The target is a nucleotidyltransferase domain-containing protein from a Spirochaetota bacterium.

Target sequence: MTTLSSEIKSIRDIIIDEYQPEKIILFGSWSAGTARSDSDIDLMVISDKEQSLPRYKRGLDLRIKLSRISVPKDILFYTSGELNQKDVSKYSLIYKVLSEGKVLYDRKG

Starting antibody Fv, numbered sequentially along each chain: VH: QVQLQQSGAELMKPGASVKISCKATGYSITDYPMAWVKQRPGHGLEWIGEISLGFDRTNYNEKFKGKATFTADTSSNTAYMQLSSLTSEDSAVYYCARLNESGTAMAYWGQGTTLTVSS VL: DIQMTQTTSSLSASLGDRVTISCRASQDTVDLLNWYQQKPDGTVKLLIYYAKRLHSGVPSRFSGSGSGTDYSLTISNLEQEDIATYFCQQSFINPATFGGGTKLEIK

Computed backbone of the complex, before any changes:
């Protein structure tokens, strides 16, 4: 009855196949266990693939492929270095993702 | 070599409190979350919750809120779980376990601590 | 909460056999599914995580399979040291619930 978890799996698998990331992290209401059927799927994709681009430009081709999935989603693209910064503010998005997120995929671990 | 050494067996009376320790060697307890698990005969394994010292975050199973409290002493690299207002339902073996790199599995387990609550 | 069901509570097999232990989740766990071994002395070890990945130091005769709601642990070439109770666990949604366990005995 939770077709949305099947949609999360589908989105994860497309990201793995098309982008070959190091890590995919689910955050927001789904990772906290408070999601409703109309909740957005919030994902952070970790890859050094496009590190030379500003974050807002990363993953364009992937976003186009994922646009065919009608479930609302917000997908952010970060490098490993950006994720592992020291002195991260506890109010920042990175802190929330690292502290509350659920790692759906880790290529190495 | 990661190892978790738990405190010894406890025999307690109803209404008391107990504190179970879990001393880590081979890594710093600030680097990985630690989970706590309860096992009663005939009831399998129950996830009590987890503590992440690096993110100052504690997640309790709703069933154990008010019963269990997680703390730690980083100078001794030791995690603790306190159980309050003990009843016979708290008689169980309790485990600590360090999560793996991704935080999705309990990669290293302590040896278990047997708690017996009897009048 | 996601309920985890292991319908077989006890299983007997012979040395050298191939044994499969099943686990069913009440909803899709997105492959965030672990298998643990608990020896009779109470020692617990992680075997499999992310449904199919073998934890470091675990013999290759252990393997995980399945996806969605249906998962299996397979032990090939059963050995005496494999006498234990086996638990599945989902780690997708807290609380990270366990199956009821499957006790494996050798005839």
């Amino acid at each position: 009855m939770t077709t949305l978890s099947s949609e999360i799996k589908s989105i994860r698998d497309i990201i793995i196949d098309e982008y070959q990331p190091e890590k995919i992290i689910l955050f927001g209401s789904w990772s906290a266990g408070t999601a409703r059927s109309d909740s957005d799927i919030d994902l952070m994709v970790i890859s050094d693939k496009e590190q030379s681009l500003p974050r807002y430009k990363r993953g364009l081709d992937l976003r186009i492929k994922l646009s065919r999935i009608s479930v609302p989603k917000d997908i952010l693209f970060y490098t490993s270095g950006e994720l592992n910064q020291k002195d991260v503010s506890k109010y920042s998005l990175i802190y929330k993702v690292l502290s509350e997120g659920k790692v759906l995929y880790d290529r190495k671990g | 070599q990661v190892q978790l050494q738990q405190s010894g067996a406890e025999l307690m009376k109803p209404g008391a409190s107990v504190k179970i320790s879990c001393k880590a060697t081979g890594y710093s307890i600030t680097d990985y979350p630690m989970a706590w698990v309860k096992q009663r005969p005939g009831h399998g394994l129950e996830w009590i919750g987890e503590i992440s010292l690096g993110f100052d975050r504690t997640n309790y199973n709703e069933k154990f809120k008010g019963k269990a409290t997680f703390t730690a002493d980083t100078s001794s690299n030791t995690a603790y779980m306190q159980l309050s207002s003990l009843t016979s339902e708290d008689s169980a073996v309790y485990y600590c376990a360090r999560l793996n790199e991704s935080g999705t599995a309990m990669a290293y387990w302590g040896q278990g601590t047997t708690l017996t609550v009897s009048s | 909460d996601i309920q985890m069901t292991q319908t077989t509570s006890s299983l007997s097999a012979s040395l050298g056999d191939r044994v499969t232990i099943s686990c069913r989740a009440s909803q899709d766990t997105v492959d965030l599914l672990n298998w643990y071994q608990q020896k009779p002395d109470g020692t617990v070890k992680l075997l499999i995580y992310y449904a199919k990945r073998l934890h470091s130091g675990v013999p290759s005769r252990f393997s995980g399979s399945g996806s969605g709601t249906d998962y299996s642990l397979t032990i090939s070439n059963l050995e005496q040291e494999d006498i234990a109770t086996y638990f599945c666990q989902q780690s997708f949604i807290n609380p990270a619930t366990f199956g009821g366990g499957t006790k494996l005995e050798i005839k």

All structures and binding changes here are computed, not measured in the lab.

Relative to the starting template, would VL L32V+Y49L+Y50E+R53Q be expected to raise or lower binding?

Result: Lower it greatly, most likely, and no reliable pose emerges. In the template, VL L32 (CDR-L1) packs against target K102 and L104, while framework VL Y49 and CDR-L2's Y50 and R53 hydrogen-bond to the target backbone at G109, V103 and D106, respectively. The shorter replacements probably cannot maintain this network.

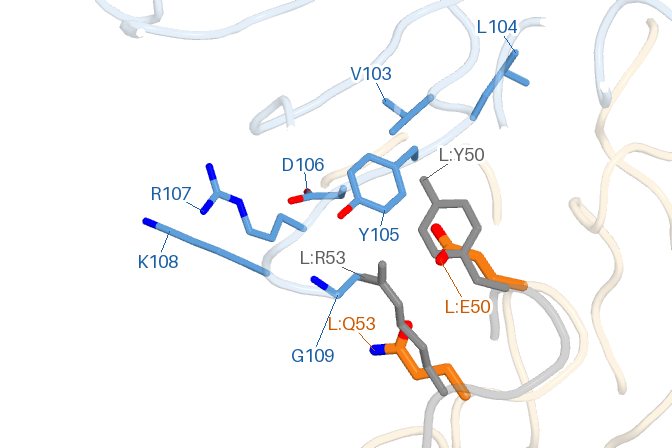
VL R53Q and Y50E beside target V103 through G109, with old side chains gray, new ones orange and target residues blue. Here and below, any dashes link polar atoms that lie close in one sampled model; the description keeps to bonds found in a majority of the models.

Is VH S102W+T104S with VL D31E+Y50H tolerated without loss of affinity?

Result: No, a large loss is predicted. In CDR-H3, VH W102 keeps serine's contact with target V103, while VH S104 loses threonine's faint contacts. VL E31 (CDR-L1) extends its salt bridging from target R12 to K9 as well, but VL H50 only grazes target V103. Backbone hydrogen bonds involving VL V30, Y49 and Y50 disappear, perhaps outweighing the added charge pairing.

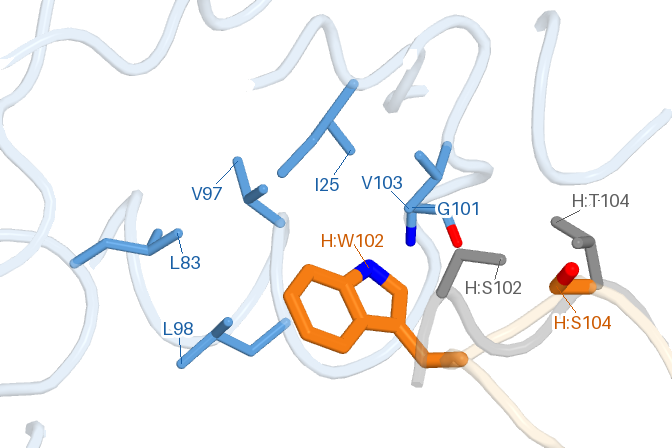
VH S102W and T104S near target L98, G101 and V103, with the old binder overlaid on the new pose.

With VH F55Y and VL D28R+S91V+F92I, would the binder hold the target more firmly?

Result: No, far less firmly in the prediction, with no dependable pose. The template's VH F55 (CDR-H2) rests on target Y95, L98 and S99. In CDR-L3, VL S91 makes a backbone hydrogen bond with target K102, and VL F92 covers target S5, L26 and L104. Isoleucine may fill that patch poorly, and arginine at VL 28 (CDR-L1) may repel neighboring target K9.

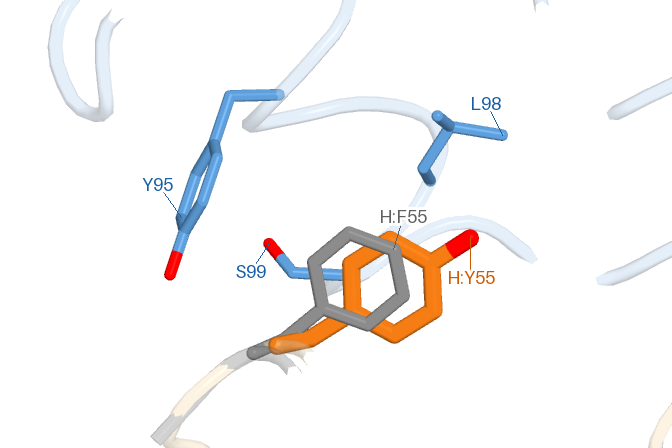
VH F55Y near target Y95, L98 and S99, overlaid on the earlier pose.

Is predicted binding stronger or weaker for VH R57N with VL D28Y+V30E?

Result: Much weaker, and the pose is uncertain. Neutral asparagine cannot reproduce the salt bridge from VH R57 (CDR-H2) to target E100. In CDR-L1, tyrosine may crowd VL D28's site against target S5, S6 and K9, while glutamate replaces a nonpolar valine packed against target K9 and R12.

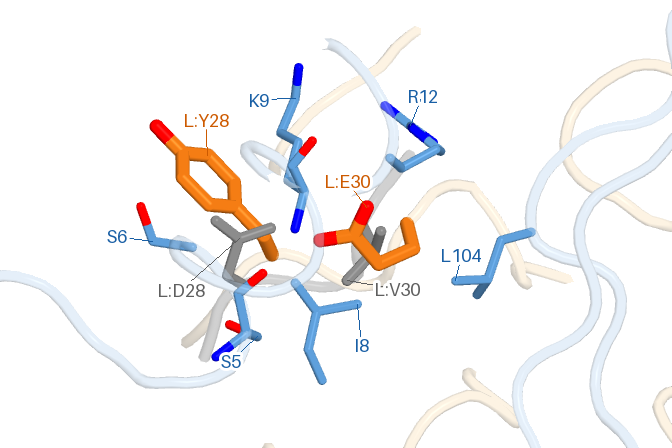
VL V30E and D28Y near target S5, S6, K9 and R12.

Does VL V30T+D31E+L32I show enhanced affinity over the template?

Result: No, predicted affinity is greatly diminished. VL T30 keeps the backbone hydrogen bond with target R12 but stops packing against it. VL E31 bridges target K9 and R12, VL I32 retains leucine's partners, and VL Y49 loses its bond to target G109. These modest changes do not readily explain so large a drop.

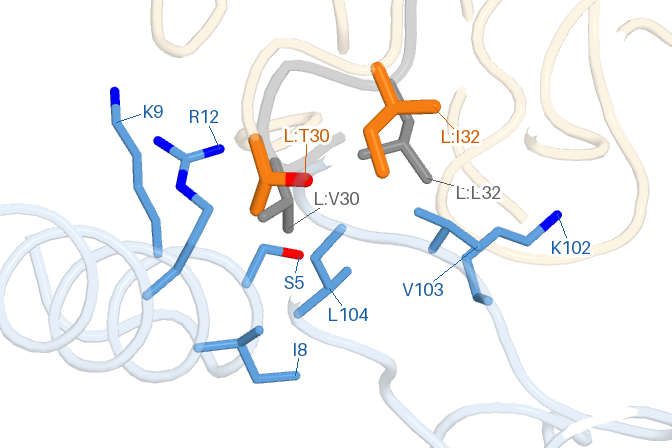
VL V30T and L32I near target K9, R12, K102 and L104.

Would VH G54K+R57T with VL Y50K be expected to raise or lower binding?

Result: Lower it, most likely. VH K54 (CDR-H2) finds no steady partner, and VH T57 gives up the salt bridge to target E100. VL K50 bonds to the target backbone at G109 instead of V103, while VL L32 leaves target K102 and L104. A new bond from VL N94 to target K102 apparently cannot compensate.

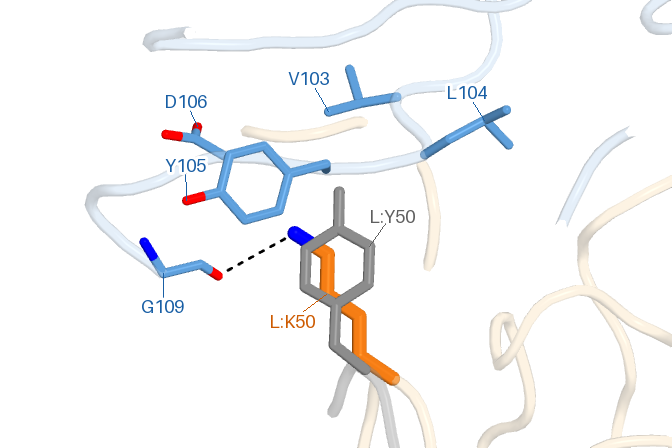
VL Y50K beside target V103, D106 and G109.

Is VH R57S with VL L32I+Y50A tolerated without loss of affinity?

Result: No, modelled affinity falls steeply and no trustworthy pose remains. Serine lacks the charge to pair with target E100, and alanine lacks the hydroxyl to bond with target V103. Those losses, alongside a reshaped VL 32, plausibly weaken both chains' hold.

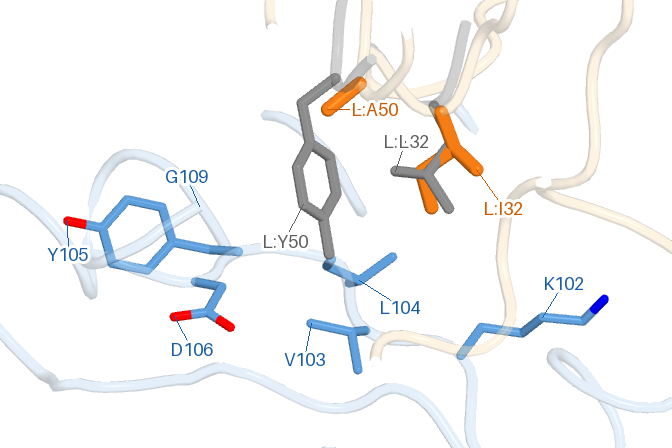
VL L32I and Y50A near target K102, V103 and L104.

Would VH P33W+F55Y+T104N give a firmer hold on the target?

Result: Yes, a firmer hold is predicted, and this design becomes the template. VH N104 hydrogen-bonds to the backbone of target V103, which threonine only brushed; an amide suits such an exposed strand. VH Y55 preserves phenylalanine's packing and backbone bond with target Y95, and VH W33 (CDR-H1) just reaches target S99, where proline had no steady contact. VH S102 gains a bond to target D106, although VL Y49 loses its bond to target G109. No single substitution can be credited.

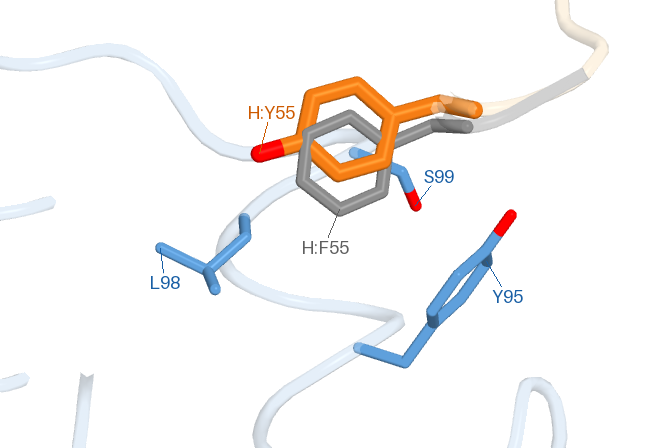
VH F55Y beside target Y95, L98 and S99.

Is predicted binding stronger or weaker for VH R57N with VL D28Y+R53F?

Result: Much weaker, with no convincing pose. The charge that pairs with target E100 is removed again, and phenylalanine cannot make VL R53's hydrogen bond to target D106. Tyrosine may also disturb VL D28's fit, which now includes a backbone bond with target S5.

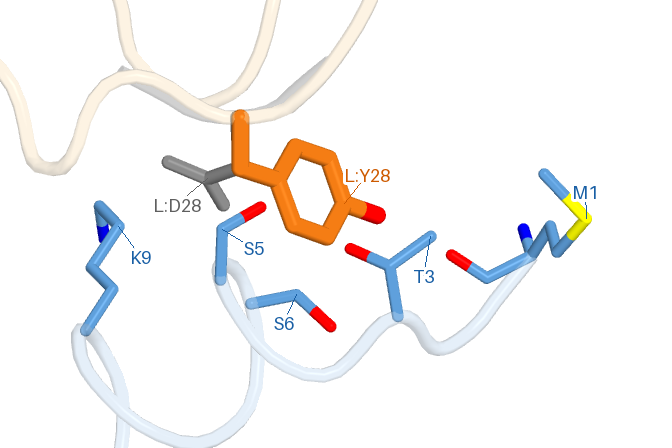
VL D28Y near target S5, S6 and K9, overlaid on the earlier pose.

Does VH G54K+E101R+G103N+M106L show enhanced affinity over the template?

Result: Yes, predicted affinity is enhanced, and all four substitutions are carried forward. Like glycine, VH K54 only skims target Y95. In CDR-H3, where the three replaced residues had no steady contacts, VH R101 grazes target S99, G101 and V103, VH N103 grazes target G109, and VH L106 stays clear. The benefit may be indirect: VL Y49 regains its bond to target G109, and VL Y50 now packs and bonds at target D106, though VH S102 loosens from target V103.

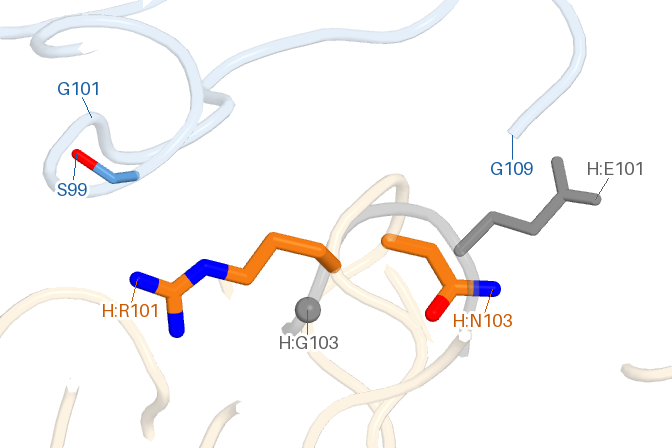
VH E101R and G103N near target S99, G101 and G109, with the old binder overlaid on the new pose.

Would VH R57I+N104F with VL D28N+V30F be expected to raise or lower binding?

Result: Lower it sharply, most likely, leaving the pose unresolved. The nonpolar VH replacements can supply neither the salt bridge to target E100 nor an amide for target V103. VL N28 removes a negative charge beside target K9, and phenylalanine may be too bulky where VL V30 fits against target I8, K9 and R12.

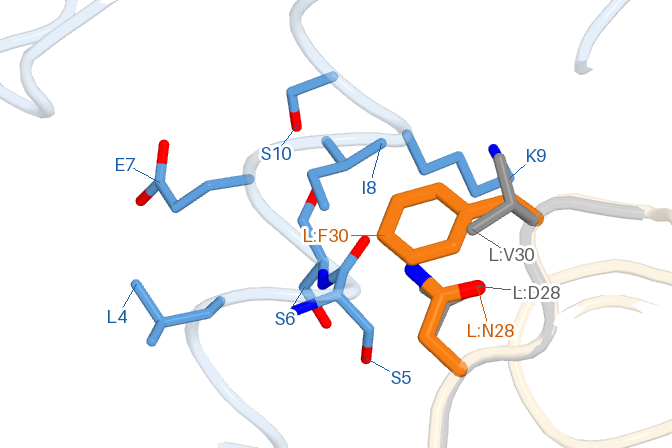
VL V30F and D28N near target S5, I8 and K9, overlaid on the earlier pose.

Is VH R57E+S102V with VL D31N+L32R tolerated without loss of affinity?

Result: No, a large loss is predicted, and the binder adopts a different pose. VH E57 pairs with target R55, VH V102 meets target R63, I64 and S67, VL R32 lies on target L60, and VL N31 has no steady partner. The original site probably suffers because like charges would face target E100 and K102, and the salt bridge to target R12 is gone.

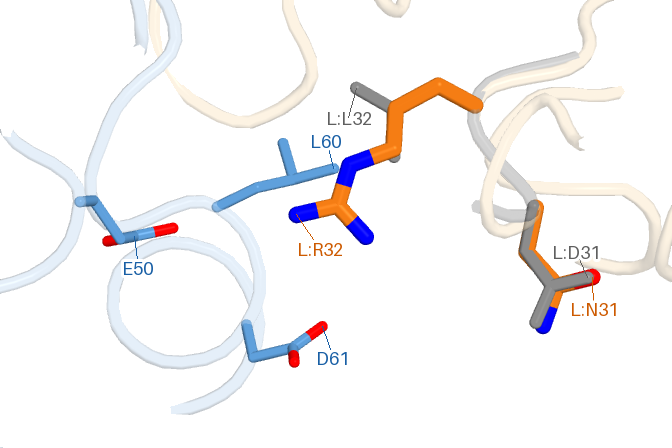
VL L32R and D31N with target E50, L60 and D61, the old binder overlaid on the new pose.

With VH S102T and VL D28G+D31N+Y50R, would the binder hold on more firmly?

Result: No, far less firmly in the prediction, and without a credible pose. VH S102 makes only faint contacts, so the VL changes seem likelier causes. They strip two acids from beside target K9 and R12 and remove the ring that lies against target Y105 and D106.

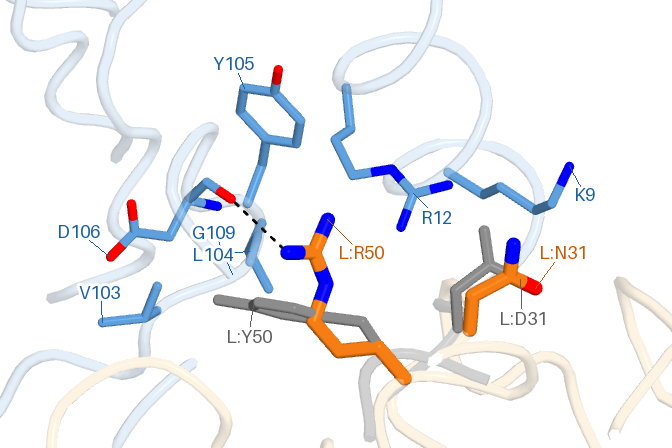
VL Y50R and D31N near target K9, R12, Y105 and D106.

Is predicted binding stronger or weaker for VH N104D with VL D31E+S91R?

Result: Weaker. Aspartate lacks asparagine's donor group, and VH D104 loses the bond to target V103. VL R91 keeps the backbone bond with target K102 but brings a like charge close to it. VL E31 again bridges target K9 and R12, yet VL D28, while pairing with target K9, slips from target S5's hydrogen bond and from target S6.

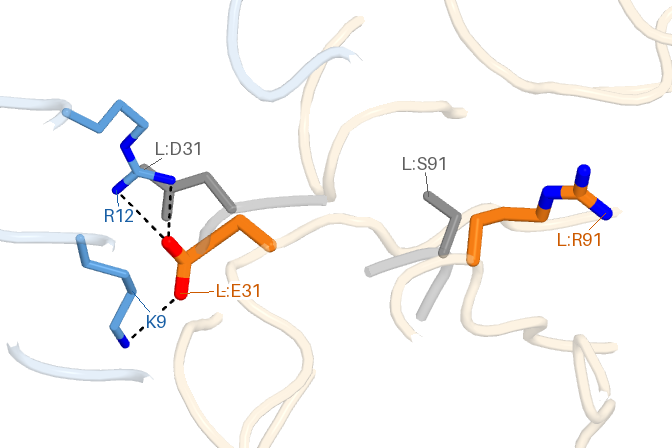
VL D31E and S91R, with target K9 and R12.

Does VH Y55F+N104S with VL N94R show enhanced affinity over the template?

Result: No, predicted affinity is diminished. VH F55 keeps tyrosine's contacts, so the cause may lie elsewhere. VH S104 bonds to target K102 instead of V103, and VL R94 (CDR-L3) trades a faint touch on target K102 for one on target S31. VL Y50 also leaves target Y105 and moves its bond from target D106 to V103.

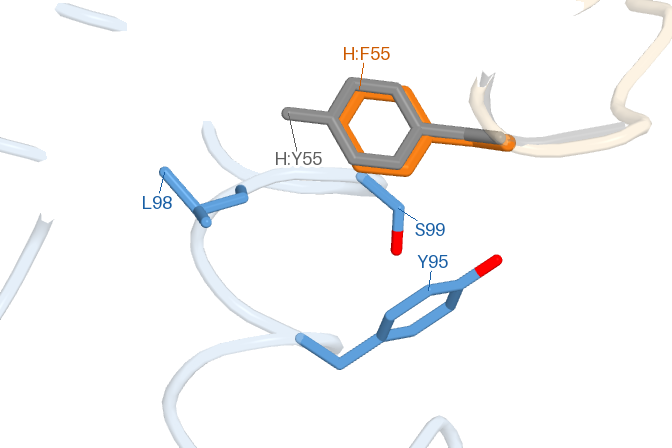
VH Y55F beside target Y95, L98 and S99.

Would VH R57G with VL D28T+Y50H be expected to raise or lower binding?

Result: Lower it greatly, most likely. VH G57 loses target S99 and E100, VL T28 retains only packing on target S5, and VL H50 merely brushes target V103 and G109 instead of lying against Y105 and D106. New hydrogen bonds from VL Q27 and N94 appear insufficient to compensate.

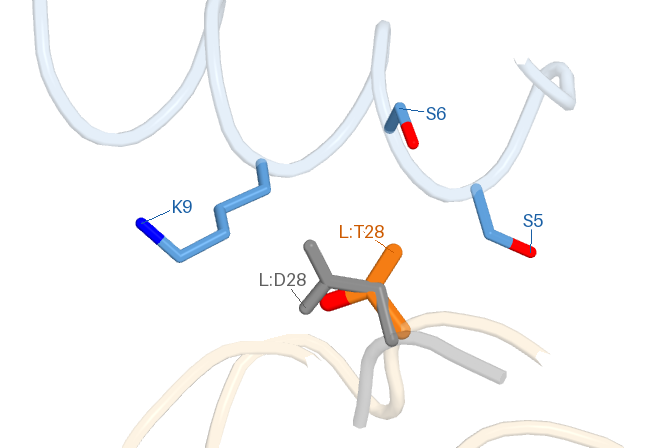
VL D28T near target S5, S6 and K9.

The best design overall carries VH P33W+G54K+F55Y+E101R+G103N+T104N+M106L, with VL unchanged. It is predicted to bind far better than the start, through a confidently modelled interface.

Final sequence: VH: QVQLQQSGAELMKPGASVKISCKATGYSITDYWMAWVKQRPGHGLEWIGEISLKYDRTNYNEKFKGKATFTADTSSNTAYMQLSSLTSEDSAVYYCARLNRSNNALAYWGQGTTLTVSS VL: DIQMTQTTSSLSASLGDRVTISCRASQDTVDLLNWYQQKPDGTVKLLIYYAKRLHSGVPSRFSGSGSGTDYSLTISNLEQEDIATYFCQQSFINPATFGGGTKLEIK

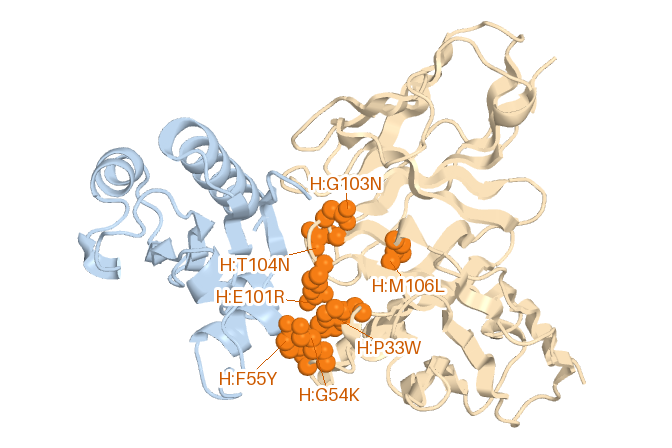
The final complex, with the target pale blue, the binder pale orange and substituted side chains as orange spheres.

Because substitutions always come in groups, preferences at single positions are inferences. On the target's S5 to R12 helix, the predictions favor aspartates at VL 28 and 31 near the basic side chains, with a compact valine at VL 30. On the strand and tail from target K102 to G109, they favor backbone hydrogen bonds from VL Y49, Y50, R53 and S91 and VH N104, with hydrophobic VL L32 and F92 covering target L104. Around target Y95 to E100, they favor an aromatic ring at VH 55 and arginine at VH 57.

The predictions argue against replacing VH R57 or VL D28 or Y50, placing positive charge at VL 32 or 91 near target K102, and lengthening VL D31 to glutamate despite the extra salt bridge. Both predicted gains come from remodelling mostly peripheral VH positions while leaving the VL contact residues intact.